# Nanobody designs against a Bifidobacterium acetyltransferase

An arginine stood out at the binding site on this GCN5-related N-acetyl transferase from Bifidobacterium, held between two acidic side chains of the starting nanobody. Every structure and every effect on binding described here was predicted by computer, not measured.

Target sequence: MAVHLLAFDGNRAVATCRFYADPDHSDQPGRYVIARLAVLPDAQGRGIGSQLLADAERRIAHSGGTIAAVHSENDHYKFYERRGYQLTDELYDDGRHGWLIKALI

Starting nanobody, numbered sequentially along the chain: QVQLVETGGGLVQPGGSLKLSCAASGSVSRIDEFGWYRQAPGKQRELVATMHENGSFFSEDSVKGRFTISRDNAKNTVYLQMNSLKPEDTAVYYCNAIVEGPLSPLYWGQGTQVTVSS

The two are predicted to dock like this:
């Protein structure tokens, strides 16, 4: 079951994401995936993506989640690392993409 | 750069059917996911259904069994088949697309009005 979020600037829907309990890592209880973080091109660079990511993290923690996981292309690892995510050893396509995780308080 | 144009909206009686189309142009080979949303008067825009490039899909509980999302890769078009329409389905319907790439760019269509009324 996925929770879908929209972020608004006034009446404009400027960003979306979704999160759900990770069905593929049952050995890590409390692990949630945040997926489909997407921002209108003309709204990028305003911190909207990071604000929506943080909101998803807070909602996961409120639901009892303890780990947020994202699957990212390697040119985005820095975006997530700056926000407290750590790259795991689950790497694919010669390191071009992989999983990053963040422990939630 | 993706442009989305919805068509197929209109006035229909309760119990009727409509099929919405959303045609994508531009950088369409990189579209990871299409979605359909709706916004009723005075309400926030809400998710209706999504379809991933790999064929997996989701529909909201309120439309399950009545609405079916599909896509035609040759035409770069996503559809929403709406059956057993109710007055509560009256809304502007928007499609969106999420493109693979840096910060996964998001695009919306202009919307198409669906009115279910006798």
């Amino acid at each position: 079951m996925a929770v879908h979020l929209l972020a608004f600037d006034g009446n404009r829907a400027v960003a979306t994401c979704r999160f759900y309990a990770d069905p593929d890592h049952s050995d890590q209880p409390g692990r949630y995936v945040i997926a489909r973080l997407a921002v209108l091109p003309d709204a990028q660079g305003r911190g909207i993506g990071s604000q929506l990511l943080a909101d998803a993290e807070r909602r996961i923690a409120h639901s009892g989640g303890t780990i947020a996981a994202v699957h990212s292309e390697n040119d985005h690892y820095k975006f997530y690392e700056r926000r407290g995510y750590q790259l795991t050893d689950e790497l694919y396509d010669d390191g071009r993409h992989g999983w990053l995780i963040k422990a939630l308080i | 750069q993706v442009q989305l144009v919805e068509t197929g909206g209109g006035l229909v009686q309760p119990g009727g059917s409509l099929k919405l189309s959303c045609a994508a142009s531009g950088s369409v080979s990189r579209i990871d996911e299409f979605g359909w949303y709706r916004q009723a008067p005075g309400k926030q825009r809400e998710l209706v259904a999504t379809m991933h490039e790999n064929g997996s899909f989701f529909s909201e509980d309120s439309v399950k069994g009545r609405f079916t999302i599909s896509r035609d890769n040759a035409k770069n078009t996503v559809y929403l088949q709406m059956n057993s329409l109710k007055p509560e389905d009256t809304a502007v319907y928007y499609c969106n697309a999420i493109v693979e790439g840096p910060l996964s760019p998001l695009y919306w269509g202009q919307g198409t009005q669906v009115t279910v009324s006798s």

That arginine, target R36, formed salt bridges with binder D32 and E33 in CDR1. The binder's CDR3 lay along target A38 to P41, while its framework covered target H4, L6 and A13.

## E33F and S104A

With E33F and S104A, the design scored below the starting nanobody and had no reliable docking position. Binder E33 had paired with target R18 and R36, which phenylalanine cannot do by charge. In CDR3, S104 had rested on target A38 and hydrogen-bonded to V39, backbone to backbone. Either change could have been responsible.

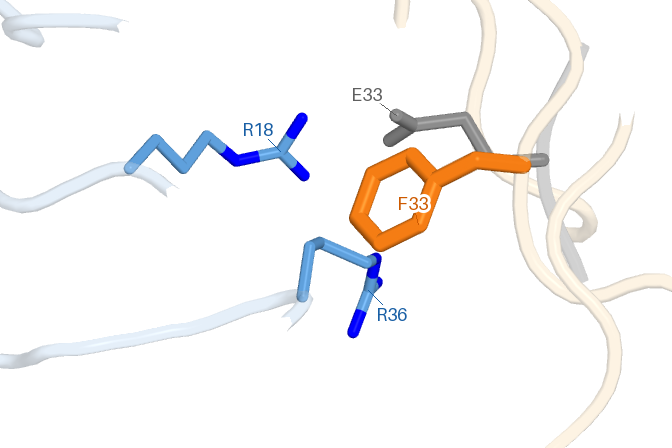
E33F overlaid on the earlier pose near target R18 and R36, with the old side chain gray, the new one orange and target residues blue. Dashes in these pictures mark polar contacts in a single prediction; the text follows the consensus of the predictions, so the two can differ.

## E33T and L103W

E33T with L103W was predicted to diminish binding, and the complex could not be modelled with confidence. Threonine also removed the charge facing the target arginines. CDR3 residue L103 had touched target Q44 and F79, where tryptophan may have been too bulky.

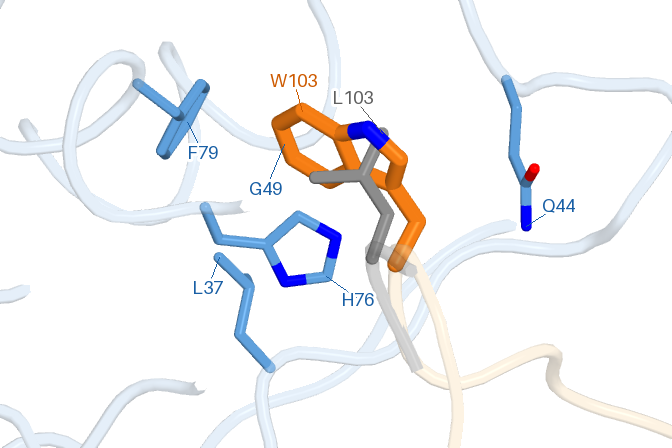
L103W beside target L37, Q44, H76 and F79.

## H52Y, P102V and S104G

Together, H52Y, P102V and S104G were predicted to boost binding, and this design became the current lead. In CDR2, Y52 traded histidine's hydrogen bond to target R36 for packing against R18, while binder E53 gained a salt bridge to R36. V102 settled against target H76 and F79, where proline had only grazed Q44 and H76.

G104 paired its backbone with target L37, and binder L103 took over the backbone bond to V39. Glycine's flexibility may have allowed this shift, though no change was tested alone.

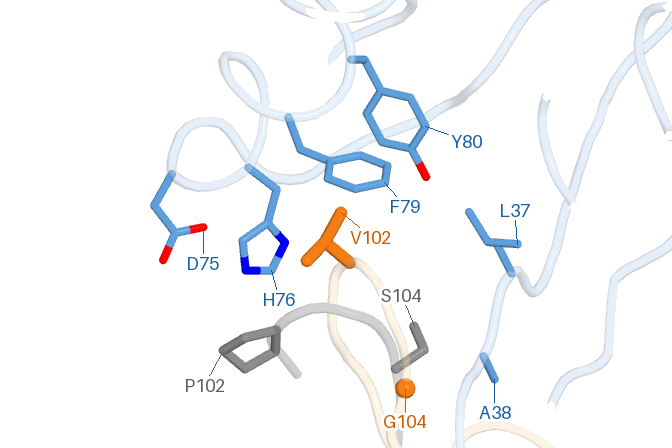
S104G and P102V near target L37, A38, H76 and F79.

## L103I and P105L

The design carrying L103I and P105L scored above the current lead and replaced it. I103 kept leucine's packing on target L37, V39 and F79 and added A38, while the backbone bond to V39 passed to binder G104. L105 reached target Q44 as well as P41, which proline had already touched. Broader packing by either residue may have helped.

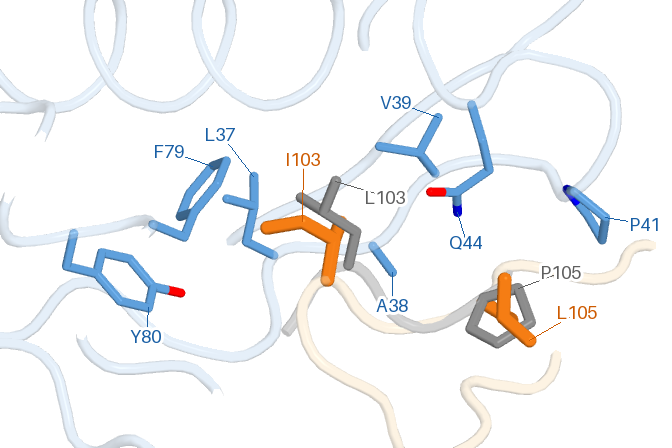
L103I and P105L among target L37, V39, P41, Q44 and F79.

## G104R and L106V

Predicted binding fell sharply with G104R and L106V, leaving no dependable pose. Binder G104 had bonded to the backbones of target L37 and V39, probably with little room for arginine. L106 had nestled among target A15, T16, A38, V39 and L40, a pocket that the shorter valine might fill poorly.

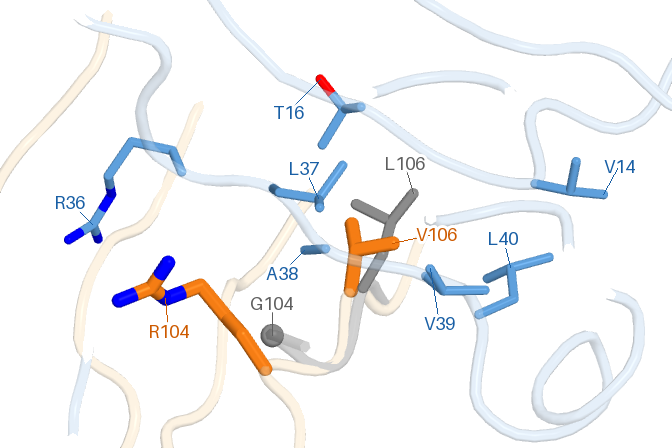
L106V and G104R near target T16, L37, A38, V39 and L40.

## F58H, I98F and G104L

The combination of F58H, I98F and G104L was predicted to be severely damaging. No trustworthy complex emerged. F58 in CDR2 had leaned on target H4, and I98 in CDR3 on A38. Added bulk at 98 or 104 could have pushed CDR3 off the target backbone.

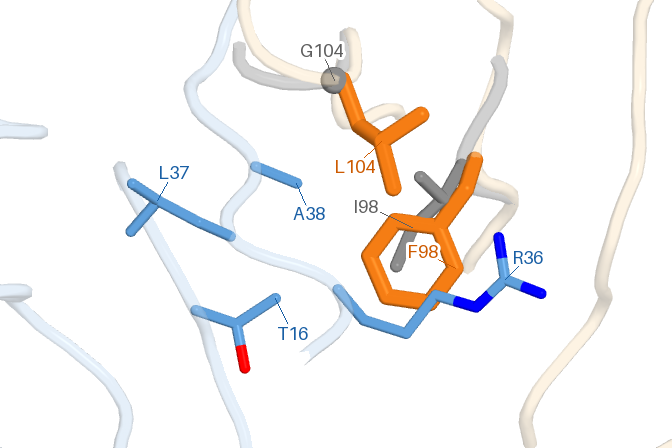
G104L and I98F beside target T16, R36, L37 and A38.

## L105V

L105V was predicted to be tolerated, scoring level with the current lead, which kept its leucine. Valine still touched target P41 but no longer reached Q44, suggesting that leucine's contact with Q44 was worth little.

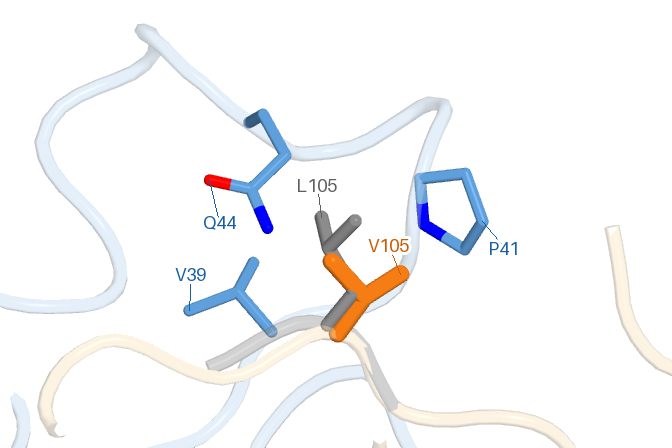
L105V near target V39, P41 and Q44.

## I98L and G101D

I98L with G101D scored far below the current lead, and its placement on the target was uncertain. Leucine altered the branching of the side chain against target A38. Binder G101 had hydrogen-bonded through its backbone to target H76, and aspartate may have restricted that part of CDR3 or brought an unwelcome charge.

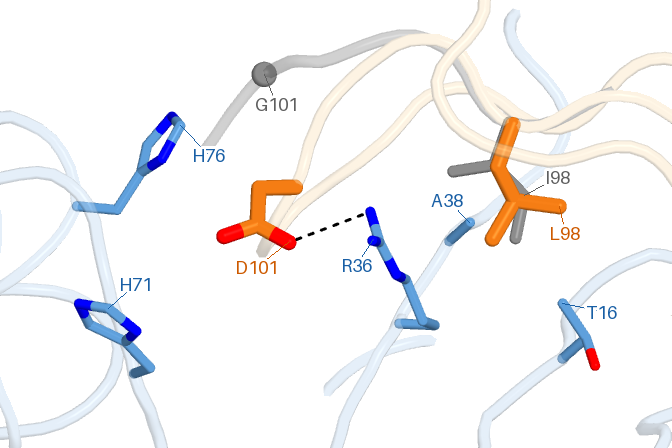
I98L and G101D near target R36, A38, H71 and H76.

## L105F

On its own, L105F was predicted to be advantageous, and it was carried forward. Phenylalanine covered target P41 and Q44 as leucine had, and the backbones of binder I103 and G104 gained hydrogen bonds to Q44. The flat ring may have seated the loop better against this surface.

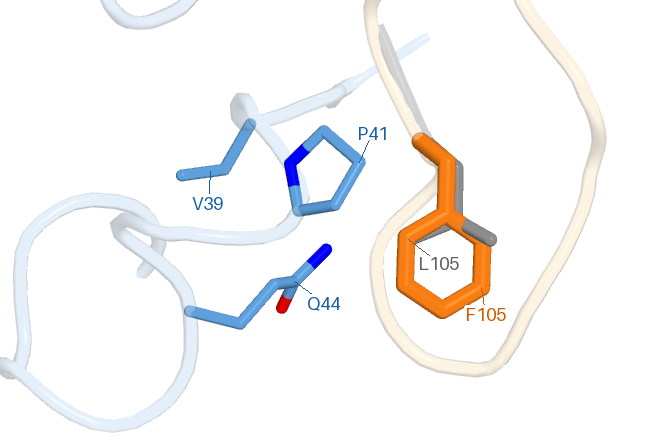
L105F beside target V39, P41 and Q44.

## L106F

L106F was predicted to diminish binding greatly, with no credible bound arrangement. Leucine had fitted between target A15, T16 and A38 to L40 while bonding to the V39 backbone. Phenylalanine is also hydrophobic, so its size and rigid shape were the likely problem.

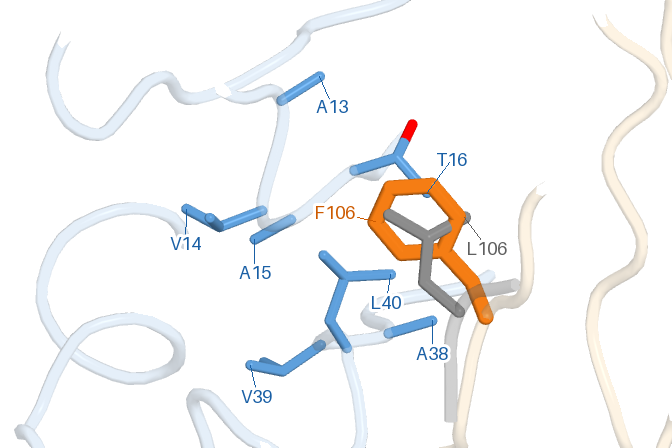
L106F among target A15, T16, A38, V39 and L40.

## Y52S and V102G

Y52S and V102G gave a design that scored above the current lead and took its place. S52 hydrogen-bonded to target R36 instead of packing on R18. G102 gave up valine's contacts with target H76 and F79 and made a backbone hydrogen bond to Y80, while binder I103 moved against H76.

The new polar bonds may have outweighed the losses, which included binder D32's salt bridge to R36 and I103's contact with A38.

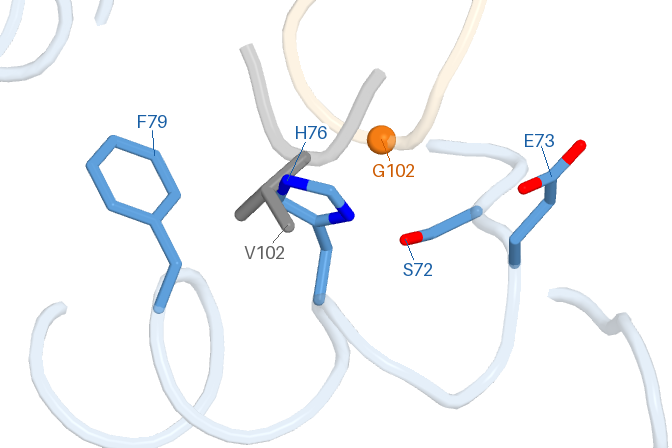
V102G near target S72, E73, H76 and F79.

## E33R

Reversing a charge with E33R was predicted to be highly damaging, and the nanobody found no convincing pose. Glutamate had bridged target R18 and R36. A third arginine would be expected to repel both, a reading consistent with the poorer designs that carried neutral residues here.

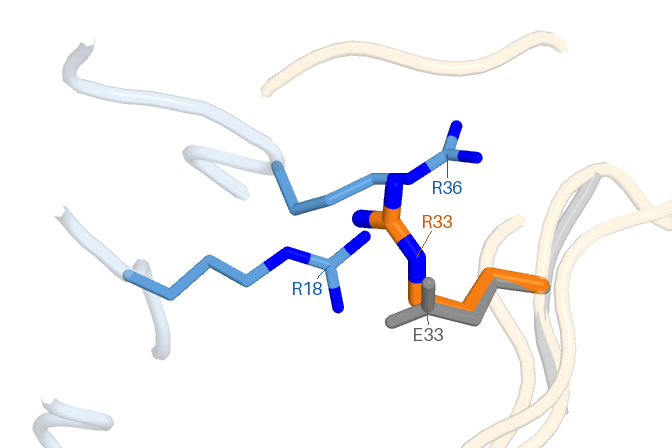
E33R overlaid on the earlier pose beside target R18 and R36.

## F58Q, E100W and G102H

A design with F58Q, E100W and G102H scored below the current lead. Q58 exchanged phenylalanine's packing on target H4 for hydrogen bonds to H4 and the A2 backbone. In CDR3, W100 lay against target E73 without glutamate's salt bridge to R36, and H102 touched H76 without glycine's bond to Y80. Those two lost interactions plausibly cost more than the new ones supplied.

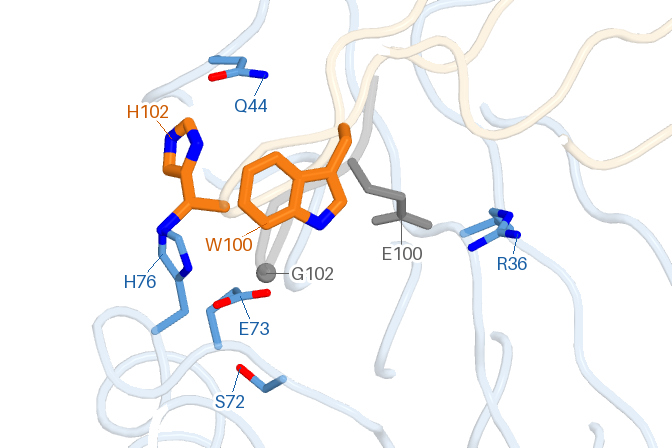
G102H and E100W near target R36, S72, E73 and H76.

## I103S and L106V

Pairing I103S with L106V was predicted to weaken binding substantially, and no pose was reliable. Binder I103 had packed against target H76 and F79, for which a small polar serine is probably a poor substitute. Valine also shortened the side chain in the pocket beside target L40.

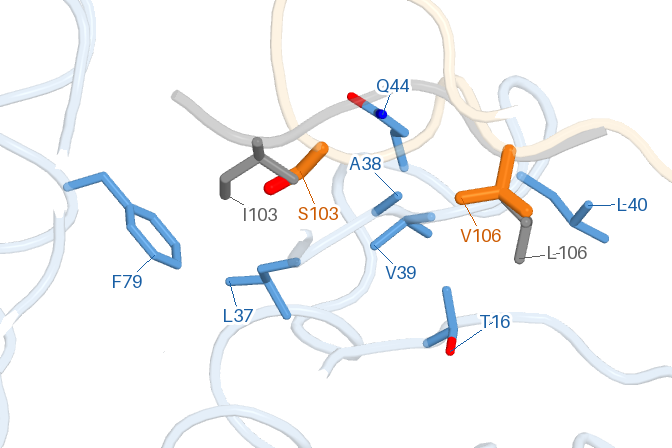
L106V and I103S overlaid on the earlier pose near target T16, V39, L40 and F79.

## G104I

G104I alone scored far below the current lead, without a well-defined complex. The close backbone pairing with target L37 and V39 apparently left no space for a branched side chain. Crowding could also account for the earlier results with arginine and leucine here.

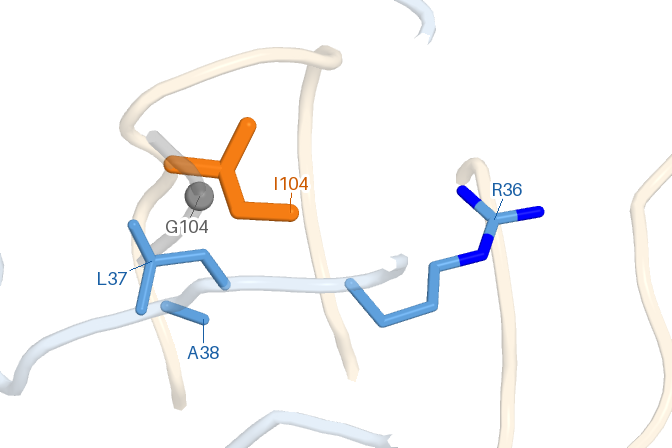
G104I beside target R36, L37 and A38.

## D32S and F58L

D32S and F58L left predicted binding essentially unchanged and were not kept. Binder D32 had by then only a marginal contact with target R36, and serine formed a hydrogen bond to it. L58 scarcely reached target H4. Both effects may have been small, or they may have cancelled.

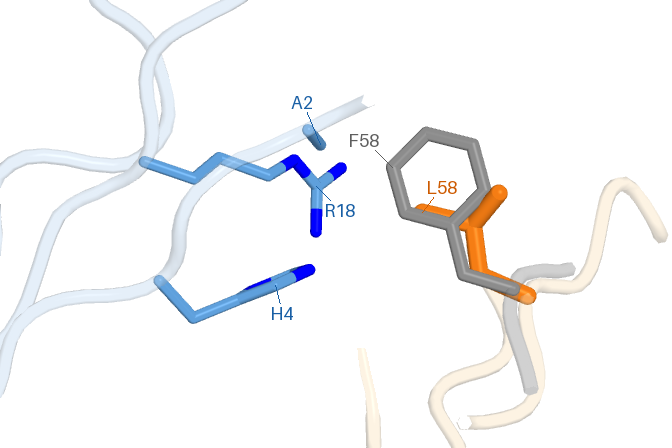
F58L near target A2, H4 and R18.

## S52A and L106Y

S52A together with L106Y was predicted to be very damaging, and the binding mode became uncertain. Alanine removed the hydroxyl that had bonded to target R36. Tyrosine put a ring in the leucine pocket, and the result with L106F suggested that this could have been enough.

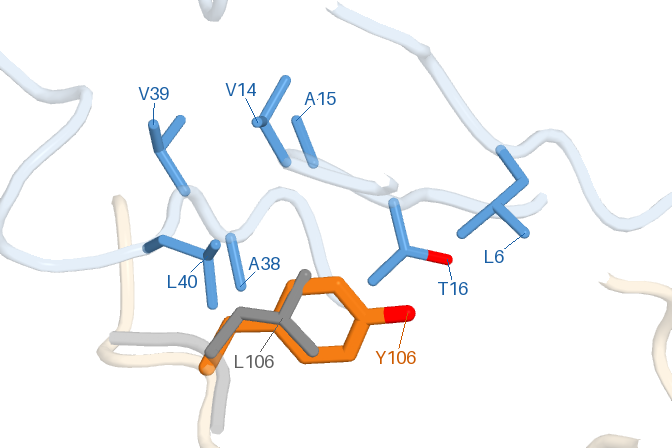
L106Y among target A15, T16, A38, V39 and L40.

## F105V and L106T

With F105V and L106T, the design scored below the current lead. V105 retained target P41 but lost Q44. T106 preserved the V39 backbone bond and most of leucine's contacts, though not the one with target A15. Reduced hydrophobic coverage at either position could explain the decline.

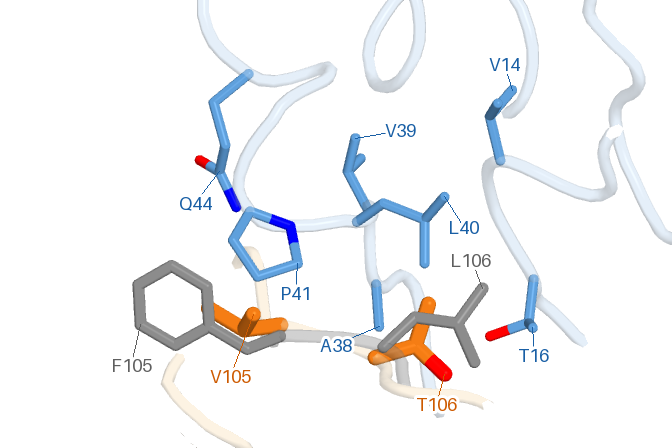
L106T and F105V near target T16, V39, L40, P41 and Q44.

## The final design

The best design was the one that added Y52S and V102G. It differed from the start by H52S, P102G, L103I, S104G and P105F, and scored far above it, with a confidently predicted interface.

Final sequence: QVQLVETGGGLVQPGGSLKLSCAASGSVSRIDEFGWYRQAPGKQRELVATMSENGSFFSEDSVKGRFTISRDNAKNTVYLQMNSLKPEDTAVYYCNAIVEGGIGFLYWGQGTQVTVSS

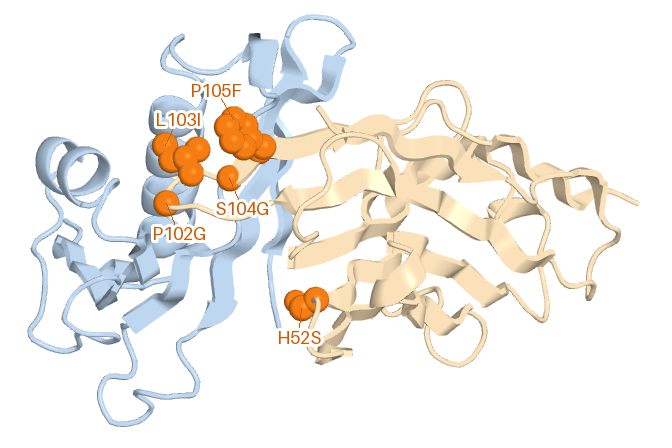
The final complex, with the target pale blue, the binder pale orange and side chains that differ from the start as orange spheres.

## What this target wants from a binder

The predictions favored a CDR3 paired closely with the backbone of target L37 and V39. That meant glycine at binder 104 and leucine at 106, filling the pocket between target A15, T16 and L40. Phenylalanine was preferred at 105, over target P41 and Q44. Isoleucine at 103 against target H76 and F79, and glycine at 102 beside Y80, also suited the site, although both arrived alongside other changes.

Target R18 and R36 favored acidic and polar partners: binder E33, supported by E100 and S52. Binder I98 covered target A38, and the untested framework residues Y37, R45, L47 and W108 covered target H4, L6 and A13.

The clearest things to avoid were positive charge at 33, bulk at 104 and an aromatic ring at 106. Designs with smaller residues at 106 also scored lower, but always carried a second change.